# Designing a nanobody against maize HSL2

The target is a sequence from the LRR receptor-like serine/threonine-protein kinase HSL2 of Zea mays.

Target sequence: MTPFVVDLGFGEESILQGLTEANIVGRGGSGRVYRVTFTNRLNGAAGAVAVKQIRTAGKLDGKLEREFESEAGILSNVWHINIVRLLCCLSNTEAKLLVYDYMDNGSLDKWLHGDALAAGGHPIVARARSARRAPLDWPTRLKVVVDAAQGLCYMHHICVPPIVHRDVKTSNILLDSVFRAKVADFGLARMLAQAGAP

Starting nanobody, numbered sequentially: QVQLQESGGGLVQAGGSLRLSCAASGNLDDYYGAGWYRQAPGKEREFVAGIRRDKGNYADSVKGRFTISRDNAKNTVYLQMNSLKPEDTAVYYCAAQLITTPDDYWGQGTQVTVSS

Predicted complex (target, then binder):
Amino acid sequence: MTPFVVDLGFGEESILQGLTEANIVGRGGSGRVYRVTFTNRLNGAAGAVAVKQIRTAGKLDGKLEREFESEAGILSNVWHINIVRLLCCLSNTEAKLLVYDYMDNGSLDKWLHGDALAAGGHPIVARARSARRAPLDWPTRLKVVVDAAQGLCYMHHICVPPIVHRDVKTSNILLDSVFRAKVADFGLARMLAQAGAP
Amino acid sequence: QVQLQESGGGLVQAGGSLRLSCAASGNLDDYYGAGWYRQAPGKEREFVAGIRRDKGNYADSVKGRFTISRDNAKNTVYLQMNSLKPEDTAVYYCAAQLITTPDDYWGQGTQVTVSS
Repeated sequence: MTPFVVDLGFGEESILQGLTEANIVGRGGSGRVYRVTFTNRLNGAAGAVAVKQIRTAGKLDGKLEREFESEAGILSNVWHINIVRLLCCLSNTEAKLLVYDYMDNGSLDKWLHGDALAAGGHPIVARARSARRAPLDWPTRLKVVVDAAQGLCYMHHICVPPIVHRDVKTSNILLDSVFRAKVADFGLARMLAQAGAP
Repeated sequence: QVQLQESGGGLVQAGGSLRLSCAASGNLDDYYGAGWYRQAPGKEREFVAGIRRDKGNYADSVKGRFTISRDNAKNTVYLQMNSLKPEDTAVYYCAAQLITTPDDYWGQGTQVTVSS
């Protein structure tokens, strides 16, 4: 267990109690993502976190364990306004959890799939745009691209050692309540070990 | 609300030094991270240095010359800027995030001007 701050204003018990079917907001190859709400003990304010649970009950295969360790190791010691914040993690023989800020506007791909982009070239886009959210307007699209680029620049050029994300895609660009973009999902990222590598 | 107040900017000759201070409201133990950005006229705001859990990270253009630090007793984040160059001329902004919210907080900025 690694709390990355002195006091989060919520405890491990609040996180674990929130891991319910009703709170699932995403599923993927590595596991499930929950939206967990709480009342912050320190100030009484309502809050939310995203909890990523690694998908193997009581047992991890080596790939998923490496992805968990990569993400925790990379995000525990960095800070940039365009990089998702890892608030804490839980690691024991029964569970692997990564706890992040909850991003109110979700991933960028949810805002772009109505464009019927040839992105990915998928036949499923035949159901284009019917009852979906409006596409992002041009100023917001530009802001999001600049935000994501600044986060990647930080990883590639500012971190020591440099960090290569290796999985940049629109589902890994998350949007907060004011549509600032944050780069996420560092399970496949690599720290470059070579001195002098850019 | 978080309030950040920068100080320590000014005019300095190339090769000189300045120390910027960012006084934070509340307690720095409540902060996830803090750092400095700068913006020169006609350019995008760019990352300069950030501190998280006592580890500083620096833009390539300032590595070896700038040092970020924090003093929790004074609720202040510092940027020590040595060997200043005319290219360092910009408005410097303190930025921070609280643990309990993903919101970004910014100071008003302090001008640093490095003359040749």

All structures here, and all judgments of stronger, weaker or unchanged binding, are computed rather than measured.

## CDR1 and the neighboring loops

Round 1 tests G35D+T100P, which probably gives a far worse binder than the starting design, our first baseline. The binder's G35, in CDR1, lies lightly against target W79, while its T100, in CDR3, grazes target L8, N40 and N43. The variant cannot be placed reliably on the target. A charge beside the tryptophan ring or a proline constraining CDR3 could be responsible.

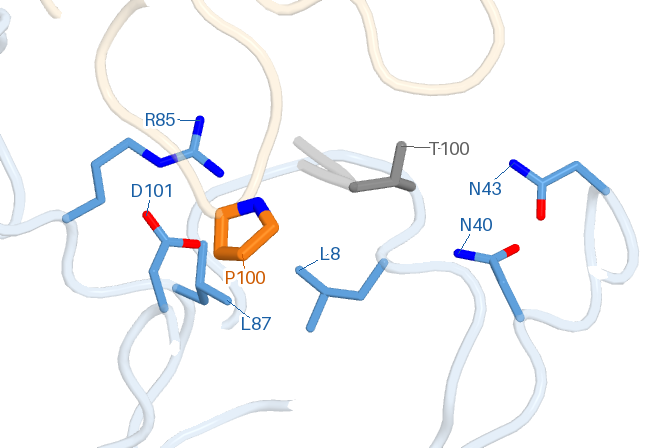
T100P is overlaid on the earlier pose, with the old side chain gray, the new one orange, and target residues including L8, N40 and N43 blue. Throughout, dashed lines are the polar contacts of just the one model drawn; the text goes by what most predictions agree on, which may be fewer bonds.

Carrying D29E+R53L+I99F in round 2, the binder is probably no different in strength from the baseline. In CDR1, E29 just reaches target V6. In CDR2, L53 loses the arginine's hydrogen bond to the target's S76 backbone. In CDR3, F99 rests against target F4, V6 and L8, where I99 met V5 and L8 and bonded to the R85 backbone. This greasy patch seems to accept either hydrophobic side chain, although gains and losses may cancel. The baseline stays.

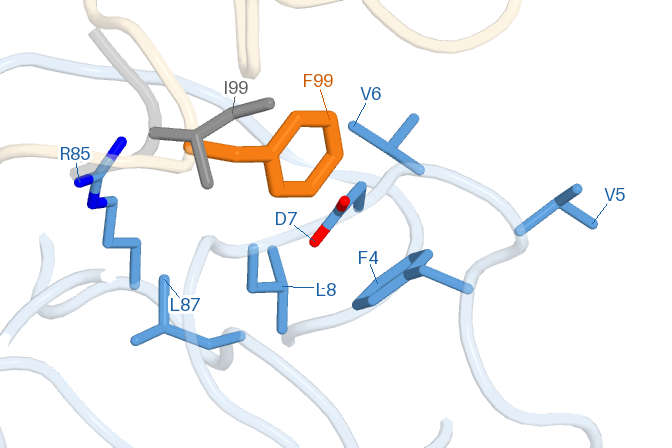
I99F is shown with target F4, V5, V6 and L8.

Round 3 sets D29S+Y32W against the baseline, and the variant is predicted to bind tighter. Binder position 29 makes no lasting contact as either residue. In CDR1, Y32 lay against target W79 and R85 and hydrogen-bonded to the L86 backbone; W32 instead spreads across F4, V5, R85, L86 and L87. The larger ring plausibly buries more nonpolar surface, though its effect is not isolated. Both mutations enter the baseline.

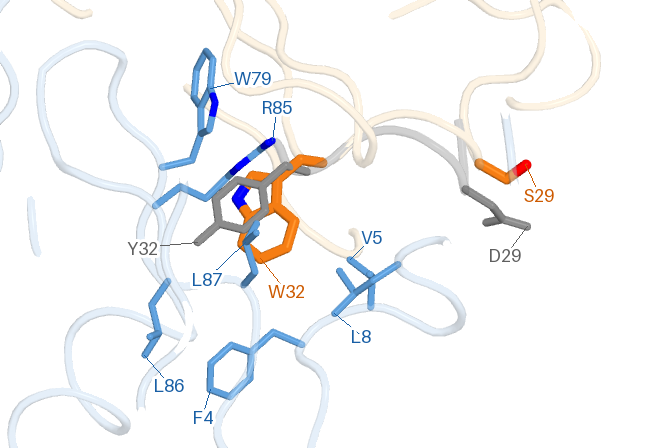
Y32W and D29S are shown with target F4, V5, R85, L86 and L87.

Round 4 brings W32V+T100S+T101D, probably a much poorer binder, and no dependable pose emerges. Valine is likely too small to cover the target surface beneath the binder's W32. In CDR3, serine removes a methyl group from T100, which sat against target N40, L42 and N43. Replacing binder T101, whose backbone bonded to target R85, also adds a charge near the target's own D101. Any of these could contribute.

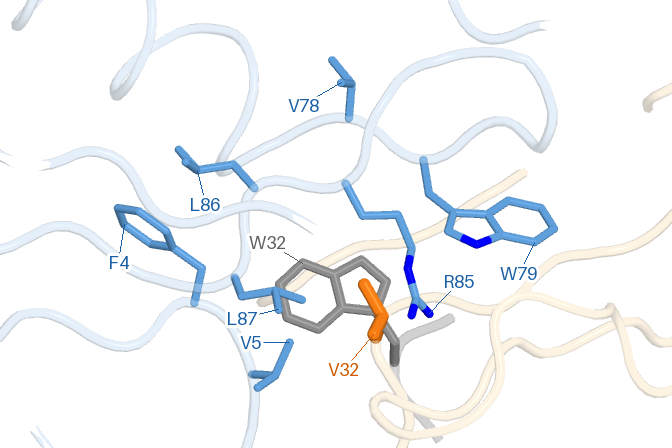
W32V is shown with target F4, V5, R85, L86 and L87.

With G33W+R53K in round 5, the binder is probably far weaker than the baseline. In CDR1, W33 presses against target W79, which the glycine only brushed. K53 loses the arginine's hydrogen bonds to target S76 and N77. Elsewhere, binder K55 and N57 gain contact with W79, but framework Y37 leaves W79 and H80, and R52 loses its bond to the S76 backbone. The added bulk may displace established contacts.

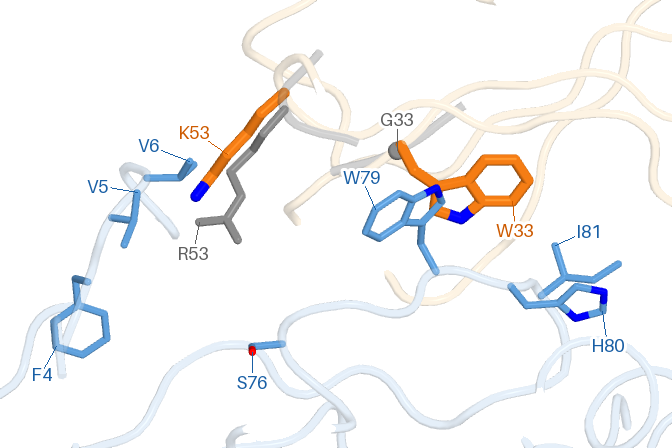
R53K and G33W are shown with target V5, S76 and W79.

## CDR2 and the base of CDR1

Round 6 compares R52Y+N57Y with the baseline: the variant is predicted to bind much more weakly. In CDR2, R52 hydrogen-bonded to the backbone of target F4 and S76 while lying against W79, and N57 bonded to target Y154. With both replaced by tyrosine, the model finds no convincing arrangement. The rigid rings may be unable to reproduce those polar contacts.

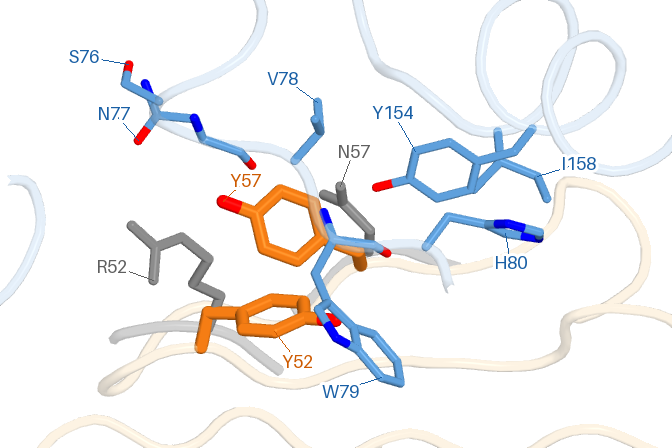
R52Y and N57Y are overlaid on the earlier pose near target S76, W79 and Y154.

In round 7, R52Y+R53K probably makes a far worse binder, and the pose is again unresolved. The mutations remove both CDR2 arginines that bonded around target S76 and N77. Lysine keeps the charge but lacks arginine's broad, flat hydrogen-bonding group. R52Y is common to this round and the previous one, which casts suspicion on it without isolating it.

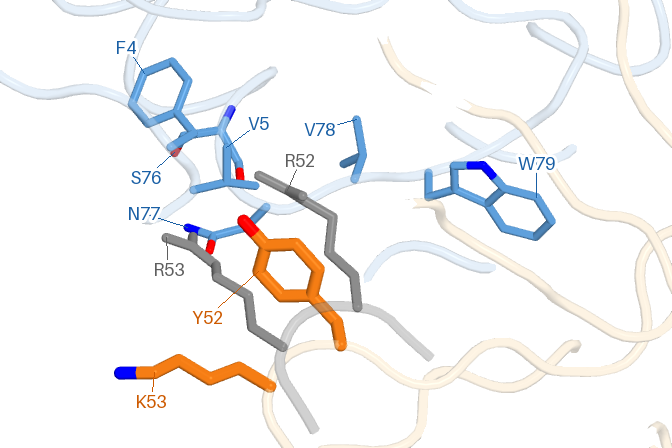
R52Y and R53K are overlaid on the earlier pose near target F4, S76, N77 and W79.

Carrying G35F alone in round 8, the binder is probably weaker than the baseline. F35 meets target W79 and I81, and several CDR2 residues gain contact with W79. However, binder Y37 loses W79, W32 loses target L86, and R53 loses its bond to the S76 backbone. Together with round 1, this suggests that glycine is useful here because it leaves room for the target's tryptophan.

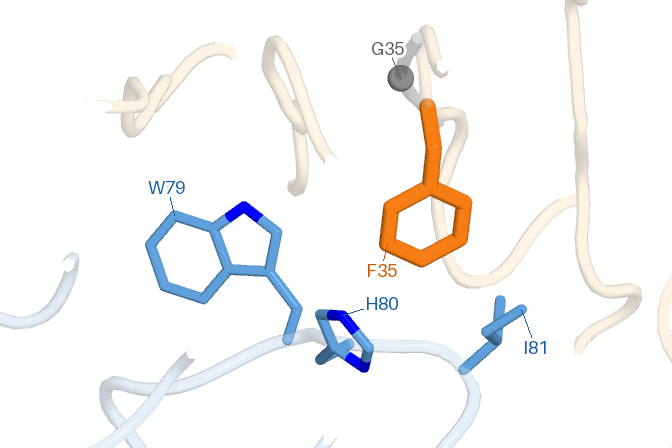
G35F is shown with target W79, H80 and I81.

## CDR3 and the flanking loops

Round 9 weighs D104Y against the baseline, and tighter binding is predicted. Near the end of CDR3, D104 touched target I81 and formed salt bridges with R180 and K182, but also sat near the like charge of target D176. Y104 lies against W79 and I81 and hydrogen-bonds to W79 and the I81 backbone. Although binder Y37 loses contact with W79, a ring with a polar tip appears to be worth more than the salt bridges. D104Y joins the baseline.

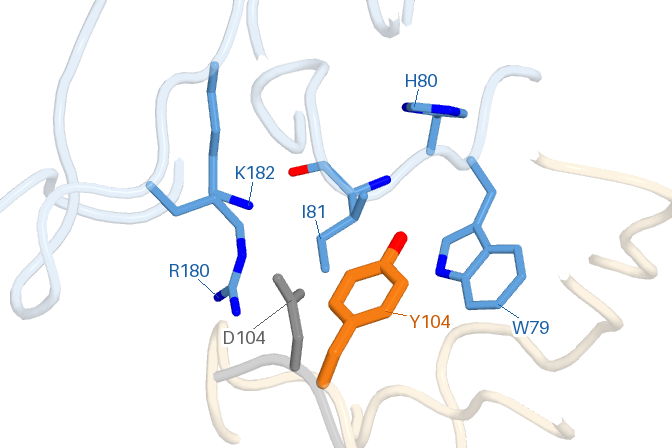
D104Y is shown with target W79, I81, R180 and K182.

Round 10 tries R52Y by itself, probably a far worse binder, with no trustworthy pose. The arginine bonded to the target's S76 backbone and lay against W79. This mutation alone is therefore enough to cause a large predicted loss. Arginine probably suits the site because it can both cover a ring and donate hydrogen bonds to carbonyls at the end of a helix.

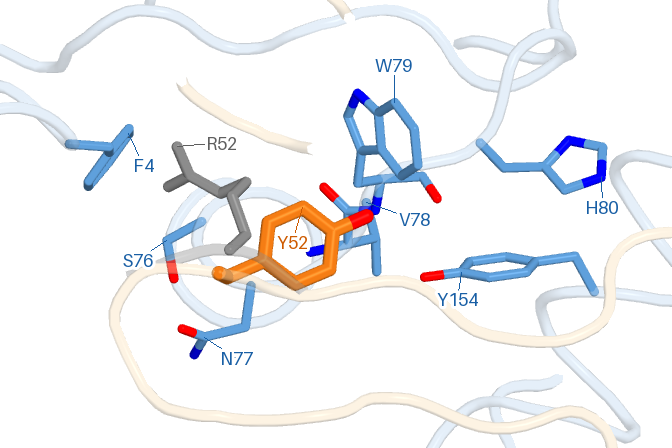
R52Y is overlaid on the earlier pose near target S76, V78 and W79.

With P102E in round 11, the binder is probably much weaker than the baseline. In CDR3, P102 rested against the target's D101. The glutamate finds no stable partner, and the binder shifts position. Repulsion between the acidic side chains is a reasonable explanation, and losing proline's rigidity may add to it.

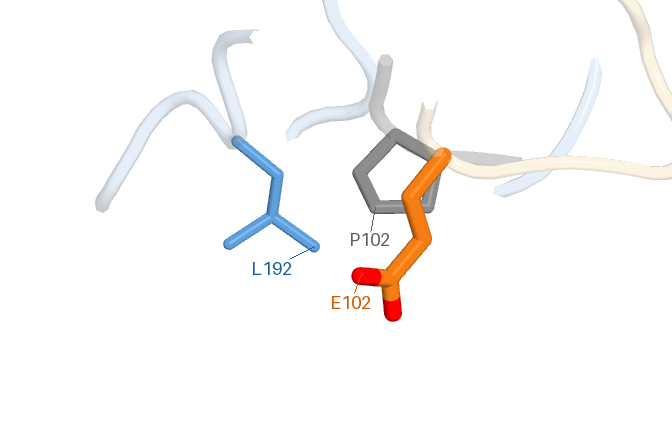
P102E is shown near target L192, with the old binder overlaid on the new pose.

Round 12 matches W32R+Y58G against the baseline: binding is predicted to be far weaker, and the complex cannot be modelled with confidence. Binder W32 covered target F4, V5, W79, R85, L86 and L87, whereas Y58, in CDR2, only skimmed H157 and I158. A positive charge on a largely nonpolar patch beside R85 is the likelier problem, though glycine could also loosen CDR2.

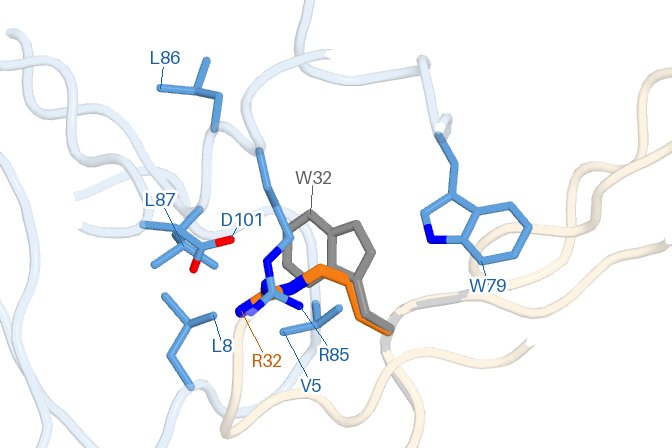
W32R is overlaid on the earlier pose near target V5, W79, R85, L86 and L87.

## The end of CDR2 and the central interface

Round 13 introduces A34V+Y58R+A59F, probably a better binder. The mutated residues' own contacts do little to explain this: V34 in CDR1 still only brushes target W79, R58 has no steady partner, and F59 grazes target I158 as alanine did. The pose shifts, however. Binder R52 gains hydrogen bonds to the backbone of target L75 and V78, and R53 meets V6, while binder D60 loses H157 and I99 loses its bond to R85. The benefit may thus be indirect. All three mutations are carried forward.

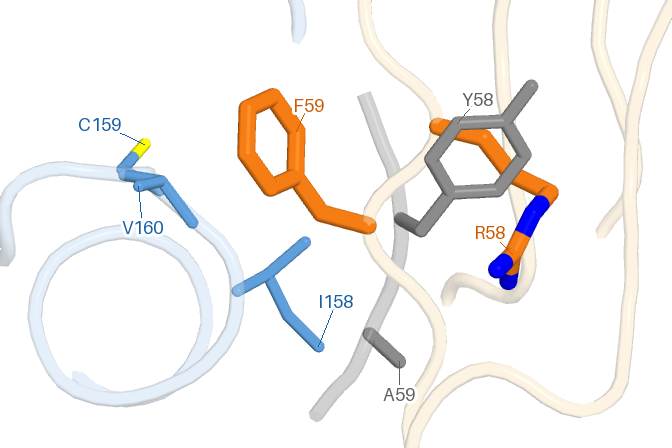
A59F and Y58R are shown with target I158, C159 and V160.

Carrying F59S+P102T in round 14, the binder is probably about as strong as the baseline, which is retained. S59 gives up a marginal contact with target I158, and T102 rests against target D101 as proline did. Binder K55 gains a bond to target N77 while R53 leaves V6. Proline thus seems dispensable at 102, supporting the idea that glutamate's charge or length mattered in round 11.

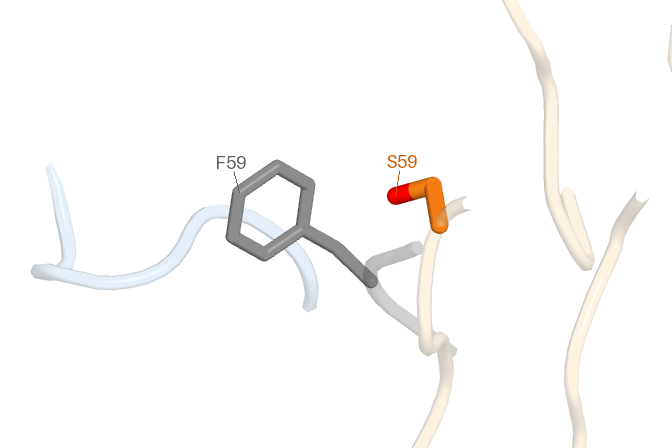
F59S is shown with the old binder overlaid on the new pose and no target residue close enough to draw.

Round 15 puts Y104K against the baseline, and the variant is predicted to bind far more weakly, with no reliable pose. Lysine cannot reproduce the tyrosine's ring contacts and hydrogen bonding with target W79 and I81. It would also bring positive charge toward target R180 and K182, the former partners of aspartate at this position.

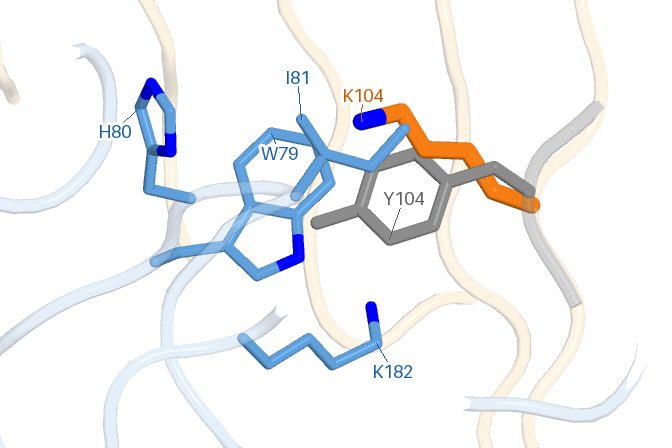
Y104K is overlaid on the earlier pose near target W79, I81 and K182.

In round 16, G33V+T100V probably yields a worse binder. V33 presses on target W79, as do binder Y37 and F47, but R52 loses that ring and its bonds to the L75 and V78 backbone. V100 still contacts target N40, L42 and N43 but lacks threonine's hydroxyl, and the hydrogen bond to N43 disappears. Either mutation could be costly, although R52 also lost a backbone bond when position 33 was enlarged in round 5.

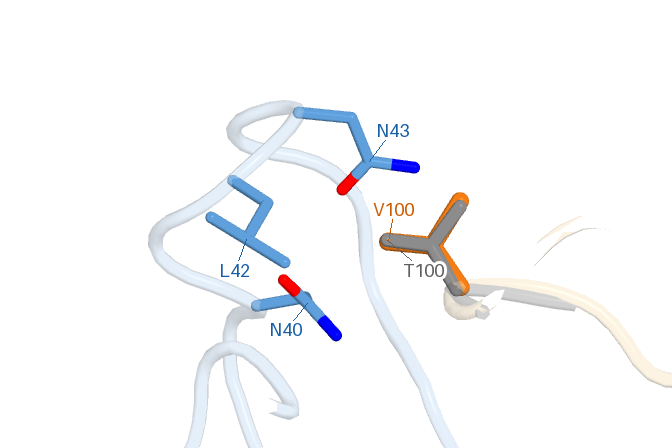
T100V is shown with target N40, L42 and N43.

With F59A in round 17, the binder is probably equivalent to the baseline, which stays in place. Alanine drops the faint contact with target I158. Binder D54 and K55 gain contacts with target V5, S76 and N77, while R52 loses its bond to L75. Since this reversal has little effect, the predicted gain in round 13 more likely comes from A34V, Y58R or both.

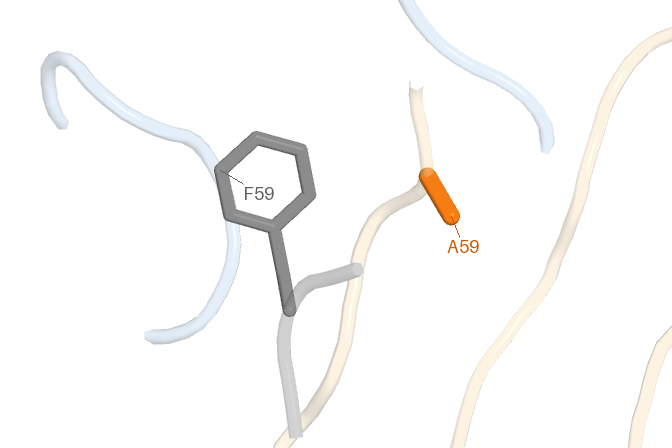
F59A is shown with the old binder overlaid on the new pose and no target residue near enough to draw.

## The complete interface

The best design is the baseline set in round 13, carrying D29S+Y32W+A34V+Y58R+A59F+D104Y. It is predicted to bind far better than the starting nanobody, and its interface is modelled with confidence.

Final sequence: QVQLQESGGGLVQAGGSLRLSCAASGNLSDYWGVGWYRQAPGKEREFVAGIRRDKGNRFDSVKGRFTISRDNAKNTVYLQMNSLKPEDTAVYYCAAQLITTPDYYWGQGTQVTVSS

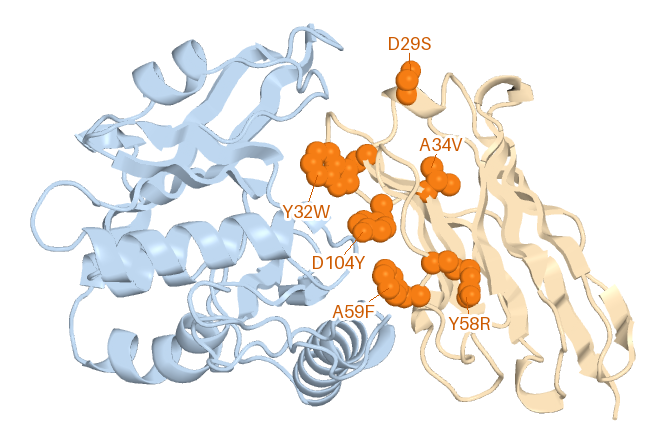
The final complex shows the target in pale blue, the binder in pale orange, and side chains that differ from the start as orange spheres.

## What HSL2 wants from a binder

The predictions favor a binder that surrounds target W79 and I81 without crowding them. The clearest preferences, each tested by a single mutation, are arginine at binder position 52, bonding to the target's L75, S76 and V78 backbone, and tyrosine at 104, combining ring contact with hydrogen bonds. Tryptophan at 32, against target W79, R85 and L87, is also favored, though it was only changed in combination.

In CDR3, the modelled interface uses a hydrophobic residue at 99 against target V6 and L8, threonine at 100 bonding to N43, and backbone bonds from 98 and 101 to R85. Binder Q97 and framework Y37, F47 and W106 contact the target's W79–I81 loop but were never varied. Position 59 appears tolerant, and 102 accepts proline or threonine.

The predictions argue against tyrosine at 52, lysine at 104, glutamate at 102 and bulk at 35. Less certainly, they disfavor small or charged residues at 32 and anything larger than glycine at 33. A new contact with target W79 seems to help only when the surrounding hydrogen bonds survive.